A nanobody against sirohydrochlorin ferrochelatase

The site considered here, on sirohydrochlorin ferrochelatase from Eubacteriales, poses a problem of mixed chemistry. A helix displays a phenylalanine and a proline among charged and polar side chains, and a nearby strand and loop expose backbone groups. A binder has to cover the nonpolar surface while compensating any polar group that it takes away from water.

The target sequence, which may be one domain of the protein, is: MKRALLILGHGSQAREADAIFEKIVEMVKEITSFEMVGMGSLQISKPSFEDGISELIEKGAEQIIIVPMFIFKGNHVKFDIPEKLEEIKDKYPHIEFRMANHIGADERIATIIEERAREVIGA

The starting nanobody (VHH) is: EVQLLESGGGEVQPGGSLRLSCAASGFSVGTTDMSWYRQAPGKQREWVSTINKYGLTDYAESVKGRFTISRDNAKNTLYLQMSSLRAEDTAVYYCATYEETNTGGFIDIKMYWGQGTLVTVKP

All structures and binding effects described here are computed, and none has been measured. Numbering is sequential along each chain and follows no antibody scheme. Every substitution is in the binder, and each variant is compared with the current lead, the best design up to that point.

Asp33→Met changes a residue in CDR1, the first binding loop, that forms a salt bridge with target Lys78 and rests against target Phe79. The variant underperforms the starting design in silico. No reliable pose emerges, but methionine cannot pair with a positive charge, so losing the salt bridge is a likely cause.

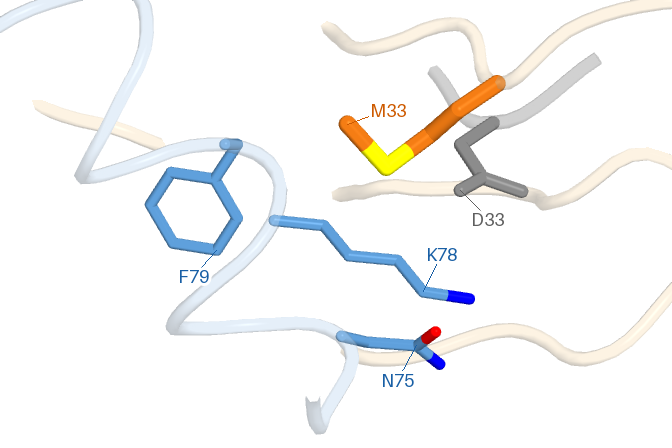
Asp33→Met, with the old side chain in gray, the new one in orange, and target Asn75, Lys78 and Phe79 in blue. Dashes in these pictures mark polar contacts in a single prediction; the discussion ignores those that don't recur across predictions.

In CDR3, Ile107→Val shortens a residue that touches target Met99, Ala100 and Asn101 and shares a backbone hydrogen bond with Met99. Predicted affinity is essentially unchanged, and isoleucine stays. Valine packs only against Asn101 but retains the backbone bond, which suggests that the lost contacts contribute little.

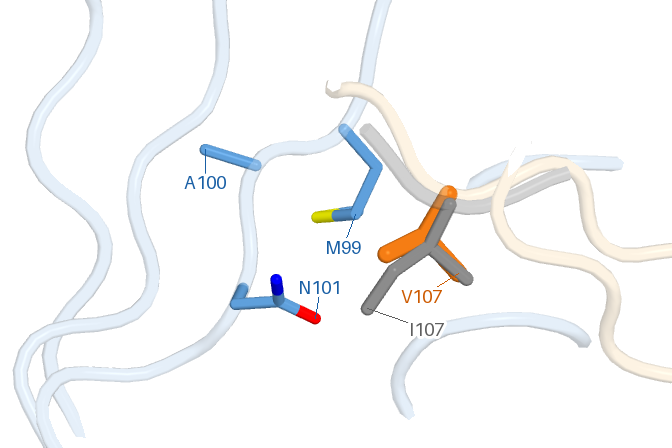
Ile107→Val beside target Met99, Ala100 and Asn101.

Leu56→Ser alters a CDR2 residue whose backbone hydrogen-bonds to target Asn75. Predicted affinity rises, and this variant becomes the current lead. Serine itself hardly reaches Asn75, but binder Asp58 gains a hydrogen bond to it. A small polar residue may let the loop settle so that a neighbor makes the contact.

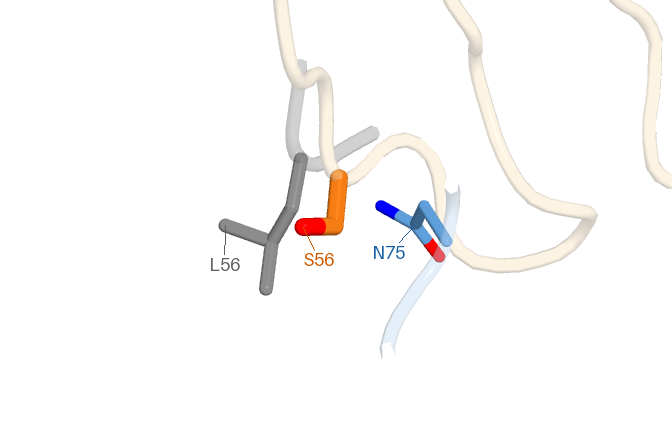
Leu56→Ser beside target Asn75.

Ile109→Leu moves the branch point of a CDR3 side chain lying against target Pro82. The substitution is predicted to be helpful and is carried forward with Ser56. Leucine touches the same proline, so the contacts alone do not explain the gain. Branching farther from the backbone may simply fit this surface better.

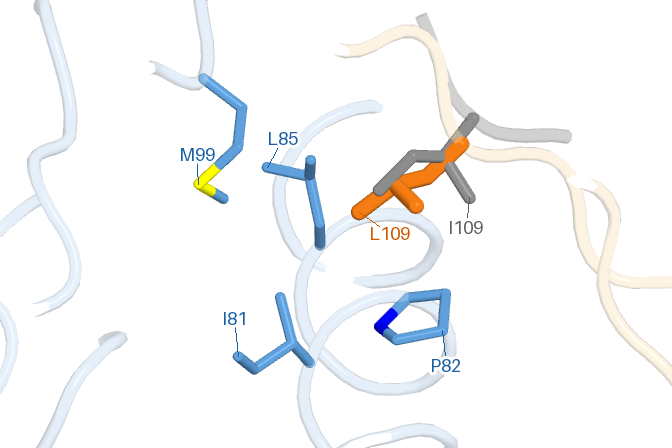
Ile109→Leu among target Ile81, Pro82, Leu85 and Met99.

Back in CDR1, Ser35→Val replaces a small side chain that sits against target Phe79. Predicted affinity is lower, so serine is retained. Valine still meets the ring, and binder Arg45 adds packing against target Glu83. Although a nonpolar group should suit phenylalanine, the space may be too tight for a branched one.

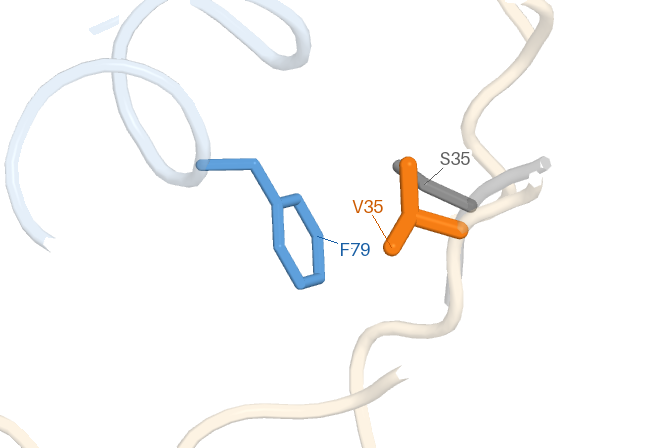
Ser35→Val next to target Phe79.

Ser35→Phe puts an aromatic ring in place of the same serine beside target Phe79. Predicted affinity falls sharply, and the variant is set aside. It cannot be placed on the target with confidence. Taken with valine, the result suggests crowding, since the larger replacement carries the larger penalty.

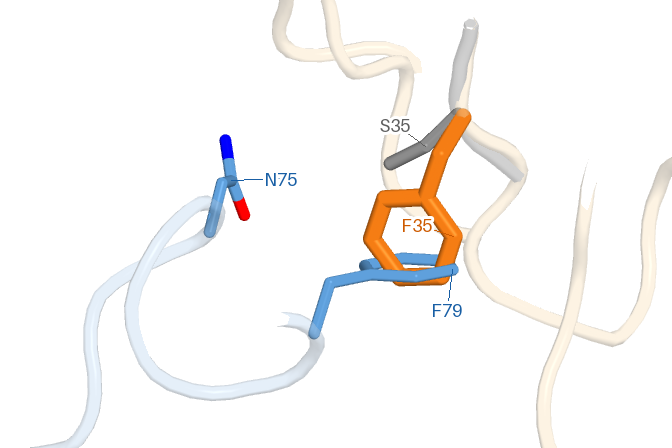
Ser35→Phe laid onto the earlier design's pose, with target Asn75 and Phe79.

Ile107→Val is now tried alongside Ser56 and Leu109. In this setting, isoleucine touches target Met99 and Asn101 and still has its backbone bond to Met99. The substitution is predicted to be harmless, though without benefit, and is not kept. Valine preserves all these contacts, so isoleucine's extra carbon appears dispensable.

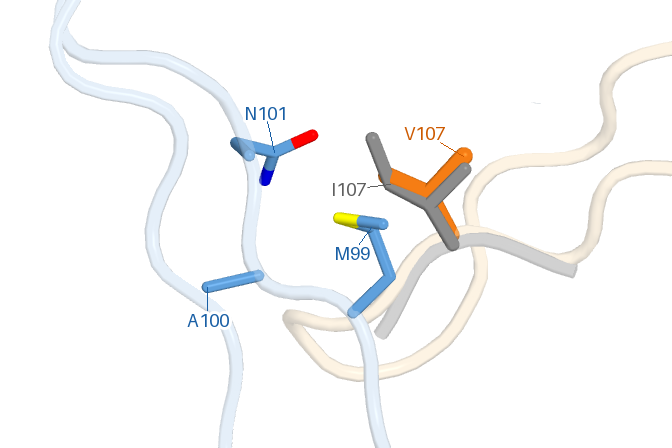
Ile107→Val with target Met99, Ala100 and Asn101.

Met34→Tyr changes a CDR1 residue that only grazes target Phe79. The variant performs about as well as the current lead in silico, and methionine stays. Tyrosine makes equally little contact. This position probably points away from the interface, even though the residues on either side both meet the ring.

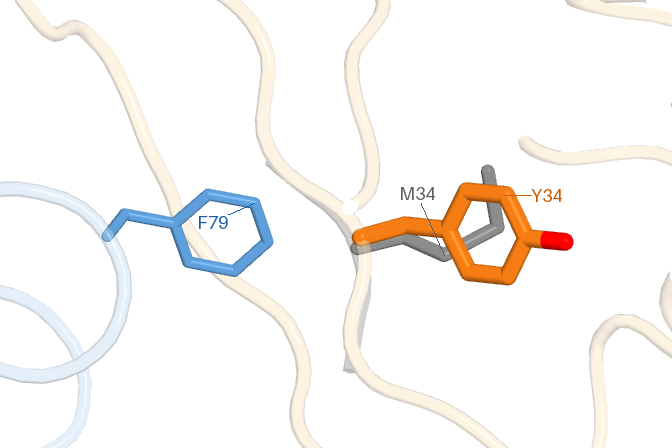
Met34→Tyr near target Phe79.

Phe106→Glu exchanges a CDR3 ring that lies against target Arg98 for an acid. The variant outperforms the current lead in silico and takes its place. Glutamate keeps the packing and adds a salt bridge to Arg98, while binder Gly105 gains a backbone-to-backbone hydrogen bond with target Asn101. Arginine offers both a hydrocarbon stem and a charged tip, and glutamate plausibly makes use of both.

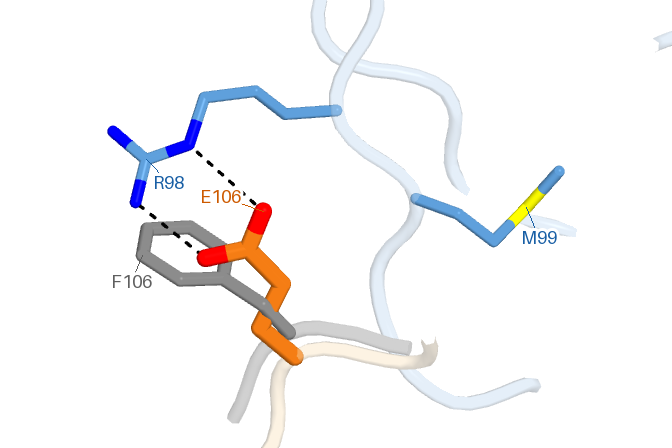
Phe106→Glu beside target Arg98 and Met99.

Also in CDR3, Glu100→Tyr replaces the salt-bridge partner of target Lys73. This is expected to reduce affinity greatly, so glutamate remains. The modelled complex is too uncertain to show new contacts, but a bulky neutral ring is probably a poor substitute for a carboxylate opposite lysine.

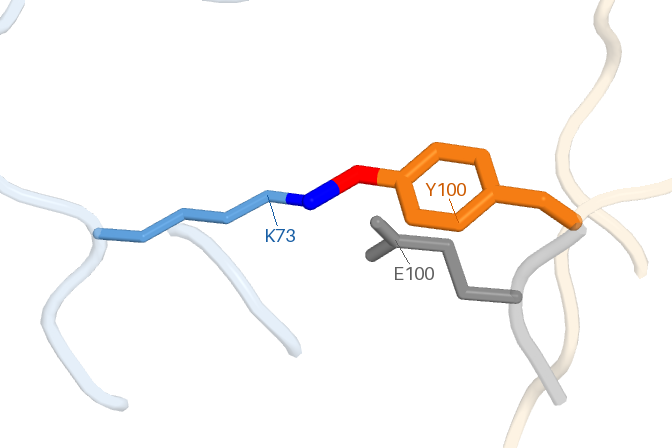
Glu100→Tyr with target Lys73.

Met111→Tyr alters a CDR3 residue nestled against target Phe79, Pro82 and Glu83. The substitution is predicted to be very harmful and is dropped. No dependable binding geometry is found. Flexible methionine can follow the contour of the helix, whereas a rigid ring may not fit the same space.

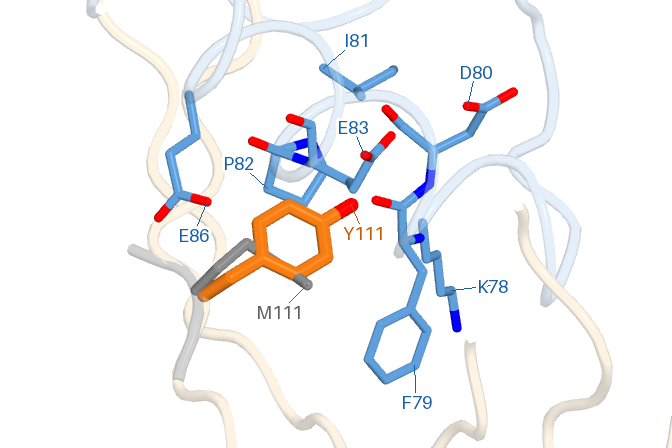
Met111→Tyr laid onto the earlier design's pose, with target Lys78 through Glu83 and Glu86.

Gly105→Lys adds a long, charged side chain where the CDR3 backbone hydrogen-bonds to that of target Asn101. Predicted affinity holds about steady, and glycine is kept. Lysine loses the bond and only brushes target Ala100 and Asn101, which suggests that this bond is not essential by itself.

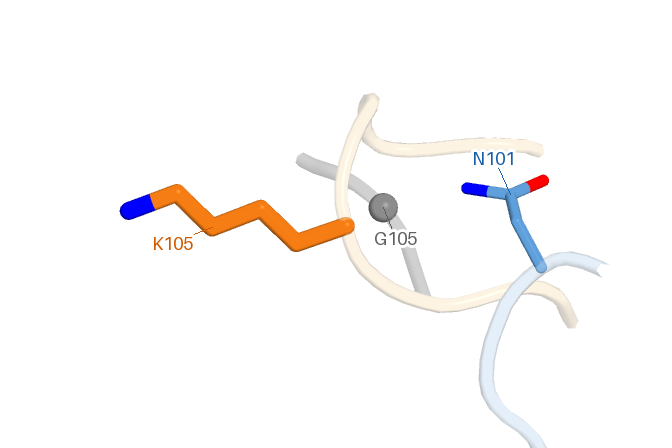
Gly105→Lys near target Asn101.

Gly105→Tyr places a ring at that same backbone contact with target Asn101. This variant underperforms in silico by a wide margin and is discarded. Like lysine, tyrosine scarcely touches target Ala100 and Asn101, but here binder Glu100 also loses its salt bridge to target Lys73. The ring may disturb the wider loop, with consequences several residues away.

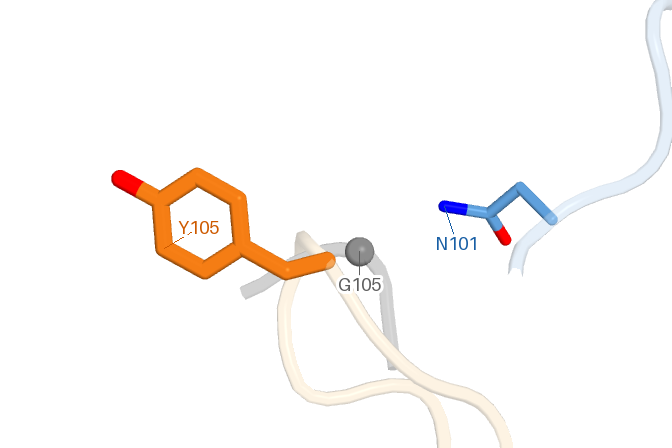
Gly105→Tyr near target Asn101.

Glu106→Asp removes one methylene from the acid that packs against target Arg98 and pairs with its charge. Predicted affinity is far lower, and glutamate stays. Without a trustworthy pose the cause is uncertain, but charge alone is evidently insufficient. Aspartate may be too short to reach the arginine as glutamate and phenylalanine do.

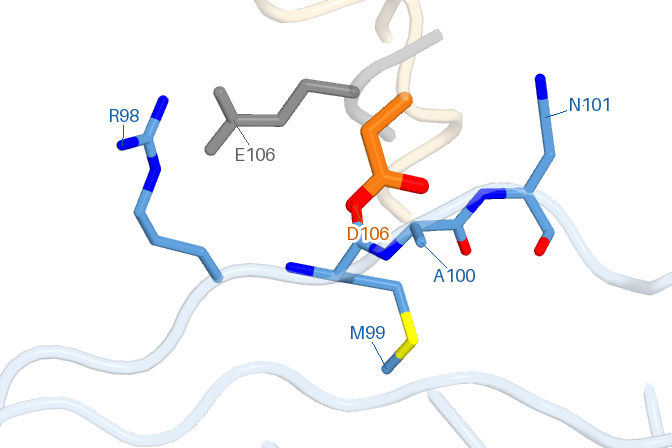
Glu106→Asp laid onto the earlier design's pose, with target Arg98, Met99, Ala100 and Asn101.

Ile107→Thr introduces a hydroxyl where isoleucine touches target Met99 and Asn101 and bonds to the Met99 backbone. The substitution is expected to enhance affinity and joins the current lead. Threonine keeps the backbone bond and makes hydrogen bonds to target Asn101 through both its backbone and its side chain. Binder Asn102 gives up its own bond to that asparagine, and binder Leu109 gains contact with target Ile81. Because the similarly shaped valine makes no difference in earlier variants, the hydroxyl is the likely source of the gain.

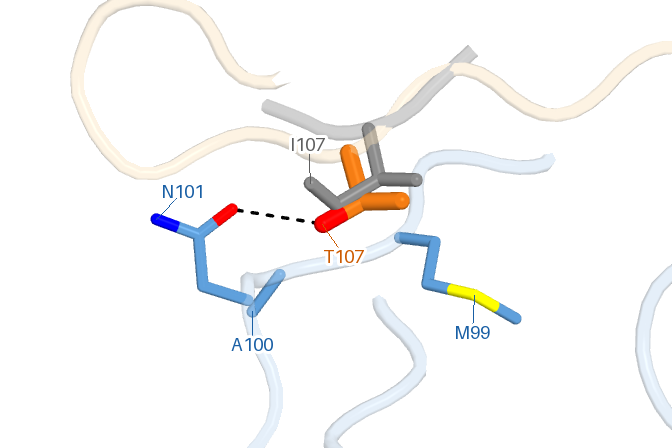
Ile107→Thr beside target Met99, Ala100 and Asn101.

Leu109→Trp enlarges the side chain now resting on target Ile81 and Pro82. Predicted affinity falls, so leucine is retained. Tryptophan keeps both contacts and also reaches target Leu85 and Met99, while binder Met111 leaves target Phe79 and meets target Glu86. The ring may gain its extra surface at the expense of a well-placed neighbor.

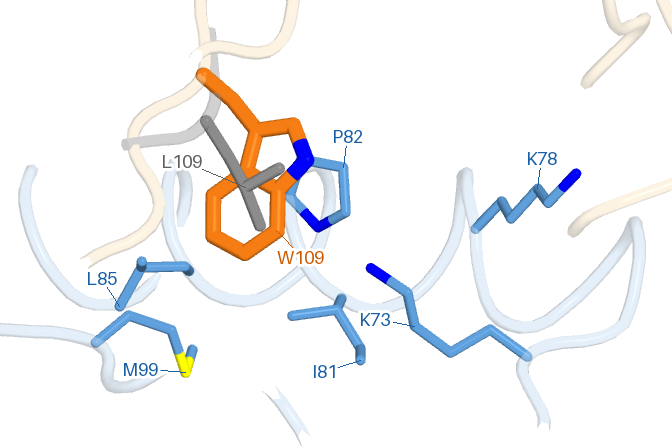
Leu109→Trp among target Lys73, Lys78, Ile81, Pro82, Leu85 and Met99.

Gly105→Arg replaces the glycine bonded to the backbone of target Asn101, now with Thr107 in the binder. It is predicted to be harmful and is not adopted. Arginine loses the bond and makes only glancing contact with target Ala100 and Asn101. Lysine does the same without penalty in the earlier background, so these contacts do not explain the difference.

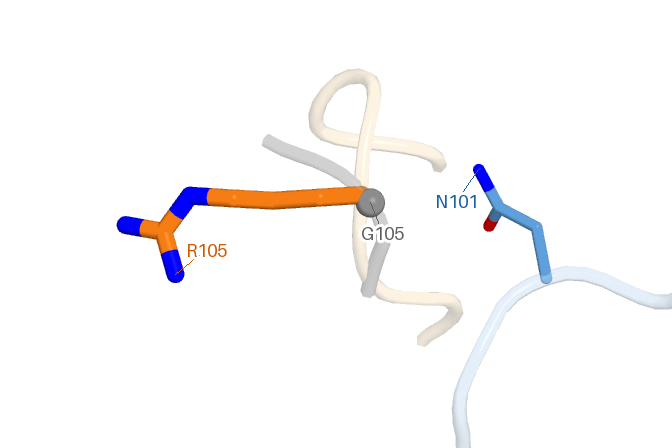
Gly105→Arg near target Asn101.

At the base of CDR3, Ala96→Met lengthens a residue that has only marginal contact with target Phe79. Predicted affinity falls steeply, and alanine stays. The variant has no well-defined pose. Methionine may crowd the binder residues around the phenylalanine, since little contact with the target need not mean that there is room to spare.

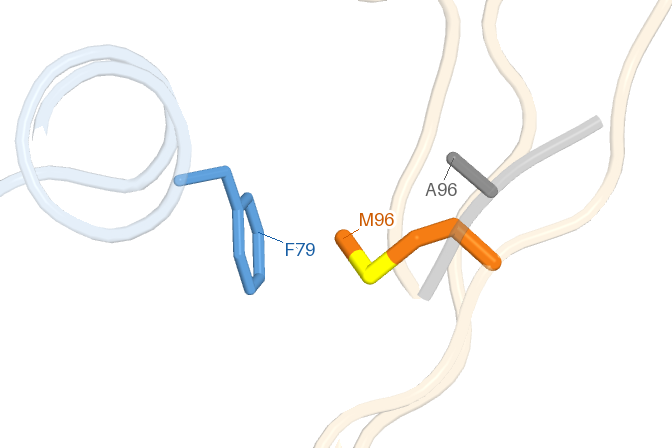
Ala96→Met near target Phe79.

The best design overall carries Leu56→Ser, Phe106→Glu, Ile107→Thr and Ile109→Leu. Its predicted affinity is far higher than that of the starting nanobody, and its interface is modelled with confidence.

Its sequence is: EVQLLESGGGEVQPGGSLRLSCAASGFSVGTTDMSWYRQAPGKQREWVSTINKYGSTDYAESVKGRFTISRDNAKNTLYLQMSSLRAEDTAVYYCATYEETNTGGETDLKMYWGQGTLVTVKP

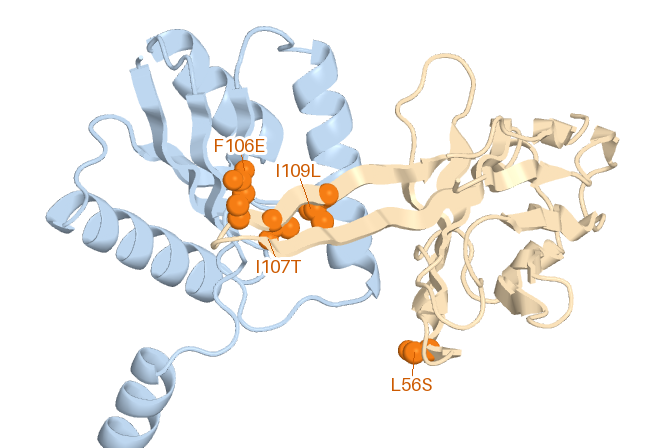
The final complex, with the target in pale blue, the binder in pale orange, and side chains that differ from the start as orange spheres.

The predictions favor a binder that fits closely around target Phe79 and Pro82. Binder Ser35, Tyr37, Thr50, Tyr98 and Met111 surround the phenylalanine, while Tyr98, Leu109 and Met111 cover the proline. Among the residues tried, the preference is for small side chains at binder positions 35 and 96, leucine at 109 and flexible methionine at 111.

Around this patch, the models favor complementary charges, with binder Asp33 facing target Lys78, binder Glu100 facing target Lys73, and binder Glu106 facing target Arg98. Threonine at binder position 107 suits target Asn101 while keeping the backbone pairing with target Met99, and serine at 56 accompanies a bond from binder Asp58 to target Asn75. In the binder framework, Arg45 pairs with target Glu83, Glu86 and Glu87, and Trp47 and Trp113 add contacts along the helix, although no variant tests these three positions.

The predictions argue against removing the acids at binder positions 33 and 100, shortening the one at 106, or replacing Gly105 with tyrosine or arginine. They also disfavor extra bulk at positions 35, 96, 109 and 111, even when a larger side chain touches more of the target.